The target is a bacterial DUF86 domain-containing protein.

Target sequence: MQLNERDKSYIYDMLTYSNEIIDIIKDENHASFLSNRVKRLAVERLIEIIGEAANHISEEVINKNDDIPWSKIIGLRNKIVHDYGEILTDRIWLIASKSIPELINLLNSKKFI

Starting nanobody, numbered sequentially: QVQLVESGGGLVQAGDSLRLSCAASGRTVDDFTMAWFRQAPGKEREFVAAIFHLLETQYYADSVRGRFTISKDNAKNTVNLRMNSLKSEDTAIYYCAALDSSSIDTAYDPKYYQYWGQGTQVTVSS

The two are predicted to dock like this:
Amino acid sequence: MQLNERDKSYIYDMLTYSNEIIDIIKDENHASFLSNRVKRLAVERLIEIIGEAANHISEEVINKNDDIPWSKIIGLRNKIVHDYGEILTDRIWLIASKSIPELINLLNSKKFI
Amino acid sequence: QVQLVESGGGLVQAGDSLRLSCAASGRTVDDFTMAWFRQAPGKEREFVAAIFHLLETQYYADSVRGRFTISKDNAKNTVNLRMNSLKSEDTAIYYCAALDSSSIDTAYDPKYYQYWGQGTQVTVSS
Repeated sequence: MQLNERDKSYIYDMLTYSNEIIDIIKDENHASFLSNRVKRLAVERLIEIIGEAANHISEEVINKNDDIPWSKIIGLRNKIVHDYGEILTDRIWLIASKSIPELINLLNSKKFI
Repeated sequence: QVQLVESGGGLVQAGDSLRLSCAASGRTVDDFTMAWFRQAPGKEREFVAAIFHLLETQYYADSVRGRFTISKDNAKNTVNLRMNSLKSEDTAIYYCAALDSSSIDTAYDPKYYQYWGQGTQVTVSS
């Protein structure tokens, strides 16, 4: 699928930062990740940046690719904060270890770049 | 410990719609890939639909694509299967299942699912 340059840039950012998350956690497991505050903060911020990039994707691309859960990607950050602001570190691990690999596969399957 | 309880089955006529619900307890449905399987008399349990973890990507068996919709309701901690344009071939016991993996290759295979409900009967008469 051919995209304009702006959408390509946002898709590239989503993939780049998703792969950075993969690199950060590649030698971790759930327990070791929970004890590594630096990696948790880095992954949390990368999740936010990925969501911000997804939020800028044009309506045309969103409508033509409705099998990609754009609104859920944008909202990933909201899944790791409790109603009263507590960070749910187990959710950061779930997103990094399971949701991010799924996102990479989805984006690559569309051949946007 | 996770428990899954299905509801909403029944006897309907071909062409009707039906909505199945699967209530989860013990853990949130967001922690799992949630799926529906079905088993007709004398047949093996077959995949119907799955909805993945937090991204909620949806996958369907070819026989139900376009007619069935899987969804999560986080407020009620349920997974739902809305079944439209029902056919006699849809007659089966429907099972809700939960899987702690995001791999699409394992999501189709019932042997990888860790938690199962008791099943709910759907009967479609012509």

All structures and effects described here come from computation, and none was measured experimentally.

## Design 1

Tyr59Asp replaces a tyrosine in the binder's CDR2 loop that hydrogen-bonds to target Glu102. The edit is predicted to diminish binding, so the starting nanobody remains the working design. No reliable pose emerges, but aspartate plausibly falls short of the glutamate and repels its charge.

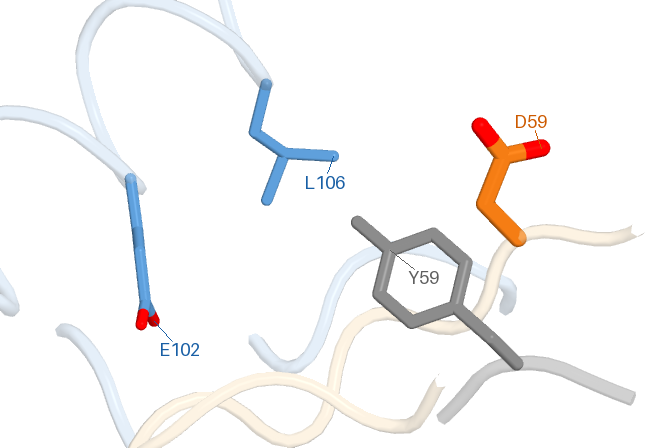
Tyr59Asp near target Glu102 and Leu106, with the old side chain gray, the new one orange and target residues blue. Only one of the repeated predictions is pictured each time, with dashes for its possible hydrogen bonds; the discussion ignores those that don't recur across predictions.

## Design 2

His53Ser/Glu56Lys/Ser101Glu alters residues that respectively pack against target Leu94, form a salt bridge with target Lys72 and graze target Lys98. The modelled interface deteriorates. The binder's placement is uncertain, though setting lysine opposite lysine is a likely cost.

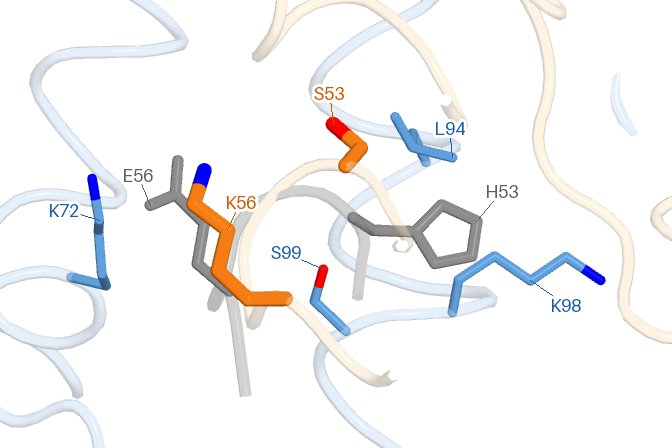
Glu56Lys and His53Ser with target Lys72, Leu94 and Lys98.

## Design 3

Asp31Glu/Glu56Gly/Thr57Ile changes the salt-bridge partners of target Arg91 and Lys72, plus a threonine hydrogen-bonded to target Glu102. Together the edits are expected to hurt. Losing the charge at binder position 56 may contribute, but there is no dependable structure to check.

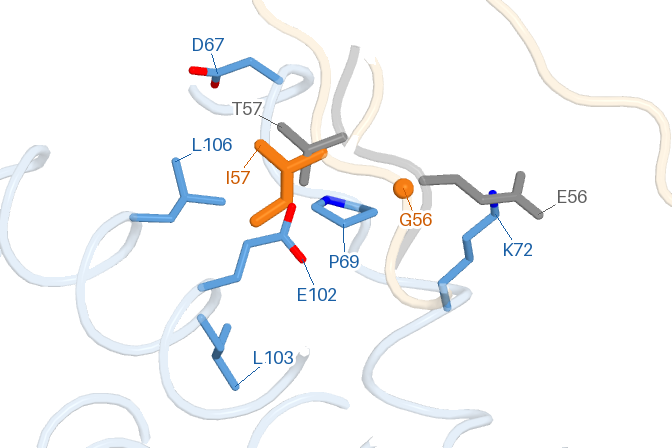
Thr57Ile and Glu56Gly beside target Pro69, Lys72 and Glu102.

## Design 4

Asp30Gly/Leu55Asn removes an aspartate paired with target Lys79 and a leucine nestled among target Ile73, Leu76, Ser99, Glu102 and Leu103. Predicted binding diminishes, and the pose is unresolved. Polar asparagine probably suits this largely hydrophobic pocket poorly, and the lost salt bridge may also matter.

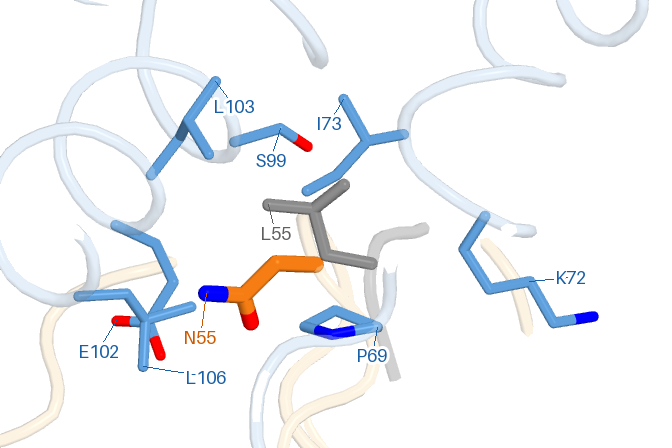
Leu55Asn, overlaid on the earlier pose, among target Ile73, Ser99 and Leu103.

## Design 5

Asp30Ile/Asp31Leu/Asp100His replaces the CDR1 acids that pair with target Lys79 and Arg91, along with a CDR3 aspartate lacking a stable contact. The combination is expected to hurt. It yields no trustworthy pose; hydrophobic side chains presumably leave those positive charges without partners.

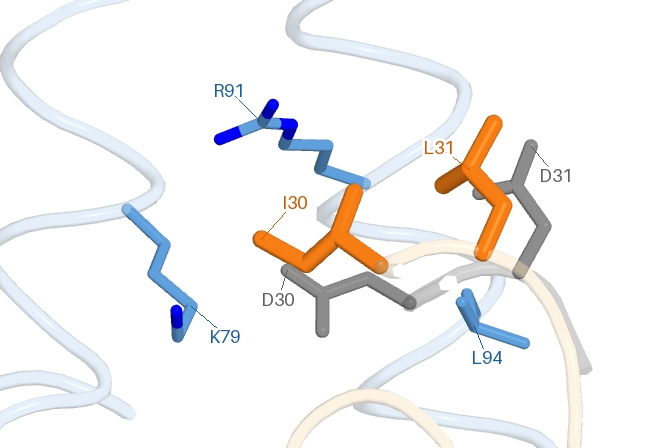
Asp30Ile and Asp31Leu facing target Lys79, Arg91 and Leu94.

## Design 6

Next comes Phe52Val/Asp100Pro/Ser102Thr. In the binder, Phe52 rests against target Glu102, Asp100 has no lasting contact, and Ser102 brushes target Lys98. The modelled interface deteriorates. With the placement in doubt, the cause is unclear, although proline could distort CDR3.

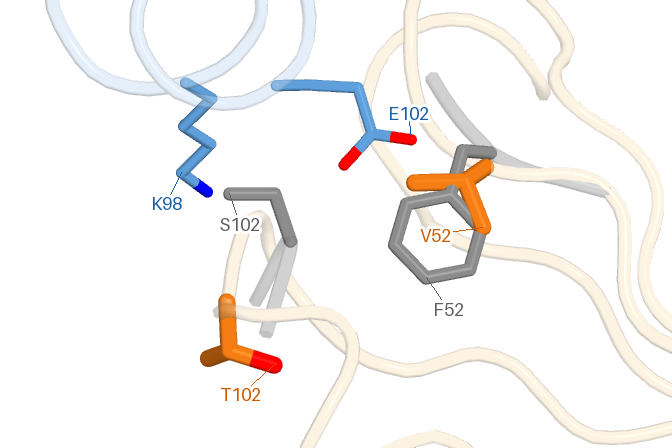
Ser102Thr and Phe52Val, superimposed on the earlier pose, with target Lys98 and Glu102.

## Design 7

Leu54Asp puts an acid where leucine lies against target Lys79, Arg91, Leu94 and Ile95. This is predicted to diminish binding, and no convincing complex forms in the model. Despite its positive charges, this patch seems to need nonpolar bulk, which can also pack along the carbon stems of lysine and arginine.

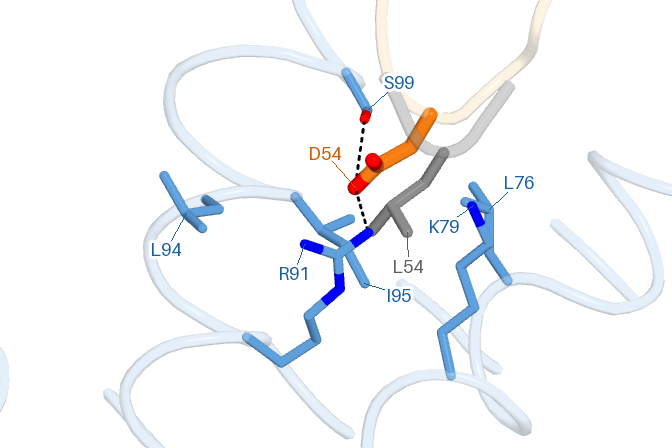
Leu54Asp amid target Lys79, Arg91, Leu94 and Ile95.

## Design 8

Asp30Glu lengthens the CDR1 acid paired with target Lys79. The edit is predicted to boost binding and enters the working design. Binder Glu30 now bridges to both target Lys79 and Arg91, probably because the extra methylene gives the same charge more reach.

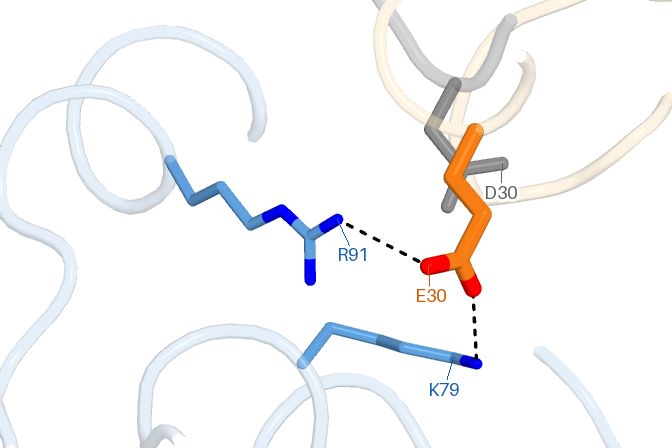
Asp30Glu with target Lys79 and Arg91.

## Design 9

Phe52Gly/Leu54Ile/Ser102Pro changes a phenylalanine currently without a steady partner, the leucine against target Lys79, Leu94 and Ile95, and the serine grazing target Lys98. The set is expected to hurt. No reliable contacts are available to explain why.

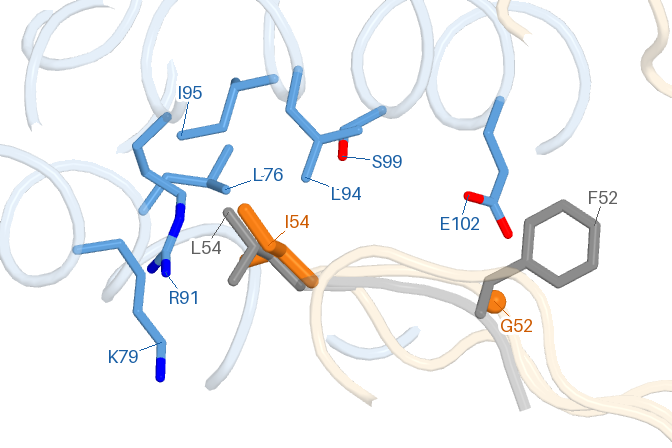
Leu54Ile and Phe52Gly near target Lys79, Ile95 and Glu102.

## Design 10

Thr28Pro/Tyr59Val/Ile104Val replaces the tyrosine hydrogen-bonded to target Glu102, plus a threonine and an isoleucine that skim target Arg91 and Glu102, respectively. The modelled interface deteriorates, leaving the pose uncertain. Valine cannot supply tyrosine's hydrogen bond, a possible echo of design 1.

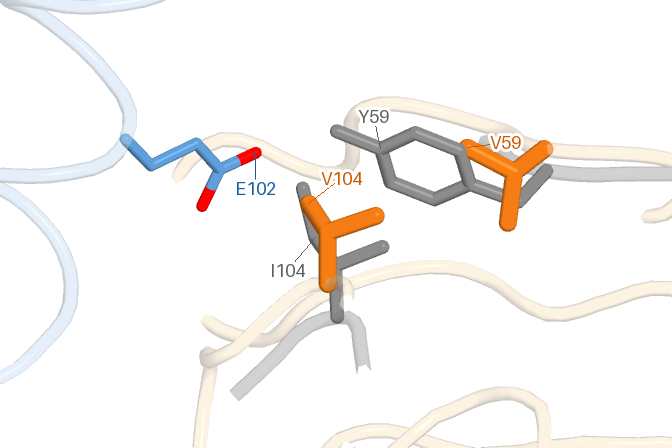
Tyr59Val and Ile104Val around target Glu102.

## Design 11

His53Phe/Leu54Tyr edits CDR2 neighbors: the histidine touches target Leu94 and Lys98, and the leucine touches target Lys79, Leu94 and Ile95. The modelled interface improves, and both edits carry forward. Binder Phe53 leans on target Lys98, while Tyr54 keeps leucine's contacts and adds target Arg91. Broader aromatic packing may be responsible, though neither edit is tested alone.

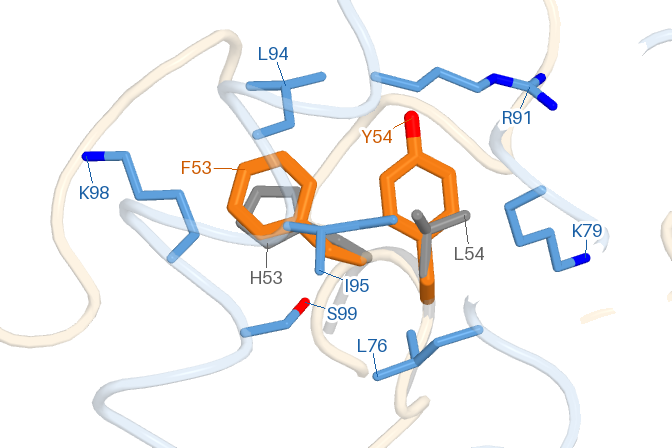
Leu54Tyr and His53Phe against target Arg91, Leu94, Ile95 and Lys98.

## Design 12

Phe52Gly/Tyr54Leu removes one ring from beside target Glu102 and another from target Lys79, Arg91, Leu94 and Ile95. The pair is predicted to diminish binding. Glycine hardly reaches target Glu102 and leucine retains only target Ile95, suggesting that too much packing is lost.

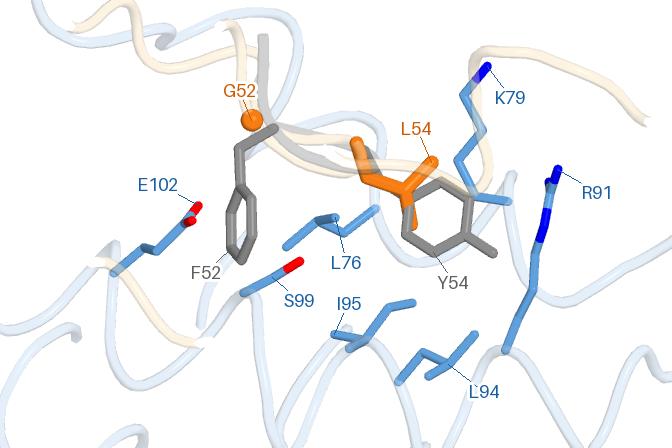
Tyr54Leu and Phe52Gly with target Arg91, Ile95 and Glu102.

## Design 13

Tyr54Lys/Ser103Asn changes that same well-packed tyrosine and a CDR3 serine with no consistent contact. Predicted binding diminishes sharply. The binder cannot be placed reliably, but repulsion between the new lysine and target Lys79 and Arg91 is a reasonable suspect.

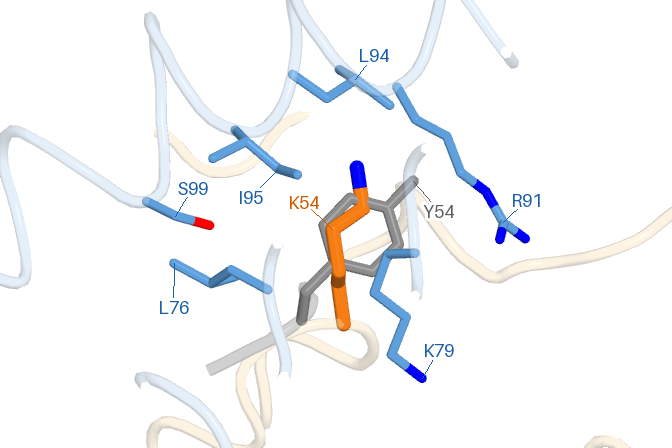
Tyr54Lys, laid over the earlier pose, near target Lys79, Arg91 and Ile95.

## Design 14

Glu30Asp/Phe52Gly/Ser102Pro shortens the acid bridging target Lys79 and Arg91, removes the ring against target Glu102, and replaces the serine brushing target Lys98. This is expected to hurt considerably. No firm pose results; undoing the gain of design 8 probably accounts for part of the loss.

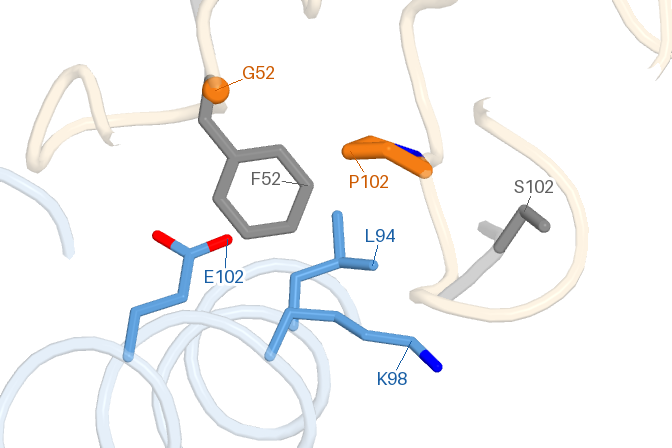
Ser102Pro and Phe52Gly beside target Leu94, Lys98 and Glu102.

## Design 15

Phe53Tyr/Leu55Ile adds a hydroxyl to the ring on target Lys98 and reshapes the leucine contacting target Lys72, Ile73, Leu76, Ser99 and Leu103. The modelled interface deteriorates markedly. The tyrosine still meets target Lys98, but the isoleucine loses target Lys72 and Ile73. Branching nearer the backbone may fit this pocket badly, although the hydroxyl could also carry a cost.

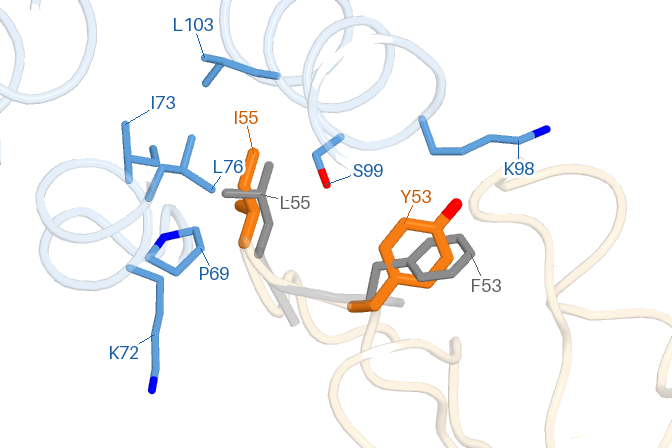
Leu55Ile and Phe53Tyr with target Lys72, Ile73, Leu76 and Lys98.

## Design 16

In Tyr54Ile/Thr57Ile/Ser102Pro, the outgoing tyrosine covers target Lys79, Arg91, Leu94 and Ile95. The threonine hydrogen-bonds to target Glu102 and touches target Leu106, and the serine grazes target Lys98. The edits are expected to help, and all join the working design.

Binder Ile57 trades the hydrogen bond for packing across target Pro69, Glu102 and Leu106, a plausible source of the gain. Ile54 keeps tyrosine's partners except target Leu94, Pro102 only skims target Lys98, and binder Phe53 shifts from that lysine to target Leu94 and Ile95. Thr57Ile also appears in design 3, where its companions may have masked a benefit.

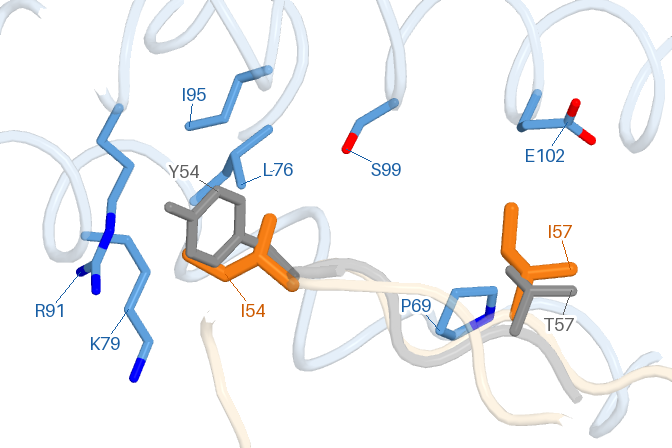
Tyr54Ile and Thr57Ile near target Pro69, Lys79, Ile95 and Glu102.

## Design 17

Thr33Arg/Phe52Gly/Thr106Leu replaces two threonines lacking stable contacts and the phenylalanine now against target Lys98 and Glu102. The combination is predicted to boost binding greatly and becomes the working design.

Binder Arg33 forms a salt bridge with target Glu102, which Gly52 scarcely touches, while binder Leu106 finds no steady partner. Binder Phe53 moves from target Leu94 and Ile95 to target Lys98 and Glu102, and Ile54 picks up target Leu94. Every earlier design containing Phe52Gly lost ground, so glycine may be useful here by making room for arginine, though no variant isolates this.

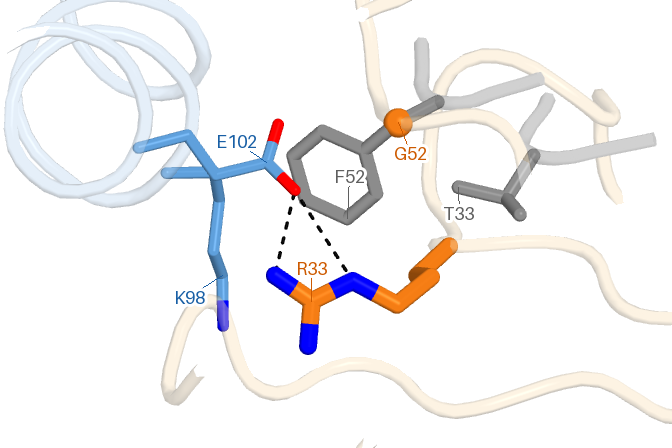
Phe52Gly and Thr33Arg with target Lys98 and Glu102.

## Design 18

Phe53Trp/Pro102Asp enlarges the ring on target Lys98 and Glu102 and replaces a proline that now packs against target Lys98 and Pro101. The pair is expected to hurt substantially. Tryptophan adds target Leu94, but aspartate merely brushes target Lys98. Backbone hydrogen bonds from binder Ile54 to target Ser99 and from binder Asp100 to target Lys98 disappear, suggesting that extra bulk or lost rigidity unseats the loops.

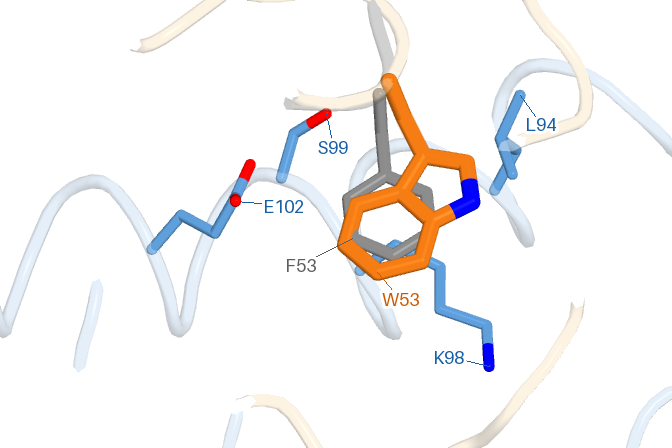
Phe53Trp among target Leu94, Lys98, Ser99 and Glu102.

## Design 19

Ile57Thr/Tyr59Pro/Pro102Tyr changes the isoleucine on target Pro69, Glu102 and Leu106, the tyrosine hydrogen-bonded to target Glu102, and the proline on target Lys98 and Pro101. The modelled interface deteriorates severely. No credible pose remains, perhaps because several supports go at once.

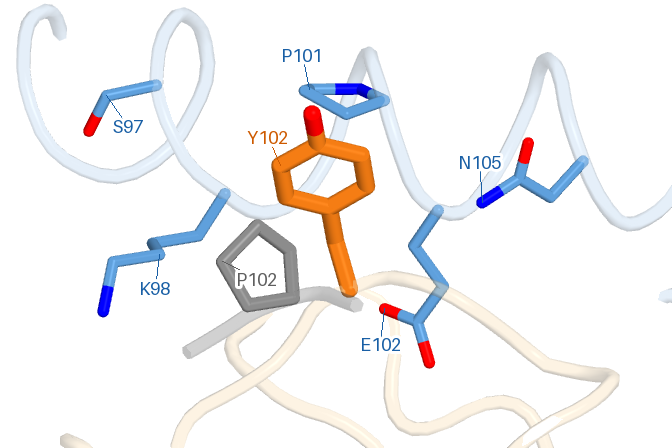
Pro102Tyr near target Lys98, Pro101 and Asn105.

## What the predictions favor

The best overall is design 17, predicted to bind far better than the start and modelled with confidence. It carries Asp30Glu/Thr33Arg/Phe52Gly/His53Phe/Leu54Ile/Thr57Ile/Ser102Pro/Thr106Leu.

Final sequence: QVQLVESGGGLVQAGDSLRLSCAASGRTVEDFRMAWFRQAPGKEREFVAAIGFILEIQYYADSVRGRFTISKDNAKNTVNLRMNSLKSEDTAIYYCAALDSPSIDLAYDPKYYQYWGQGTQVTVSS

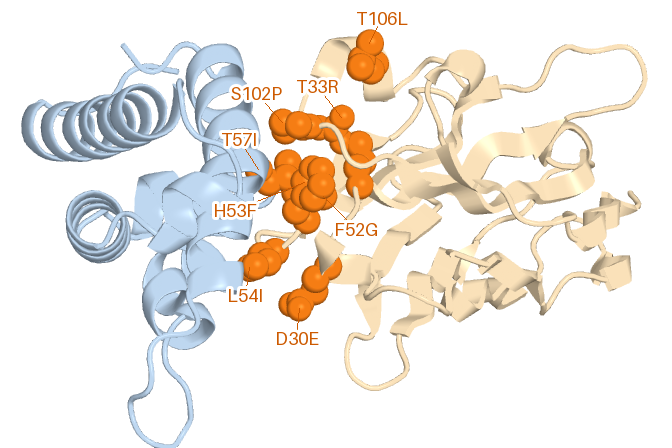
The final complex, with the target pale blue, the binder pale orange and side chains that differ from the start as orange spheres.

The predictions favor a hydrophobic CDR2 core: phenylalanine at binder position 53 against target Lys98, isoleucine or tyrosine at 54 over target Ile95, leucine at 55 among target Ile73, Leu76 and Leu103, and isoleucine at 57 beside target Pro69. In CDR3, Pro102 adds packing and Asp100 a backbone hydrogen bond.

Around this core, they favor complementary polar partners: binder Glu30 for target Lys79 and Arg91, binder Glu56 for target Lys72, and binder Arg33 and Tyr59 for target Glu102, with glycine at 52 accompanying the arginine.

They disfavor a charge at binder position 54, loss of Tyr59, and combinations that remove the acids at 30 or 56, replace Leu55 or enlarge Phe53. Lessons from combined edits remain provisional: all three edits of design 9 are predicted to diminish binding together there, yet they belong to the most favored design.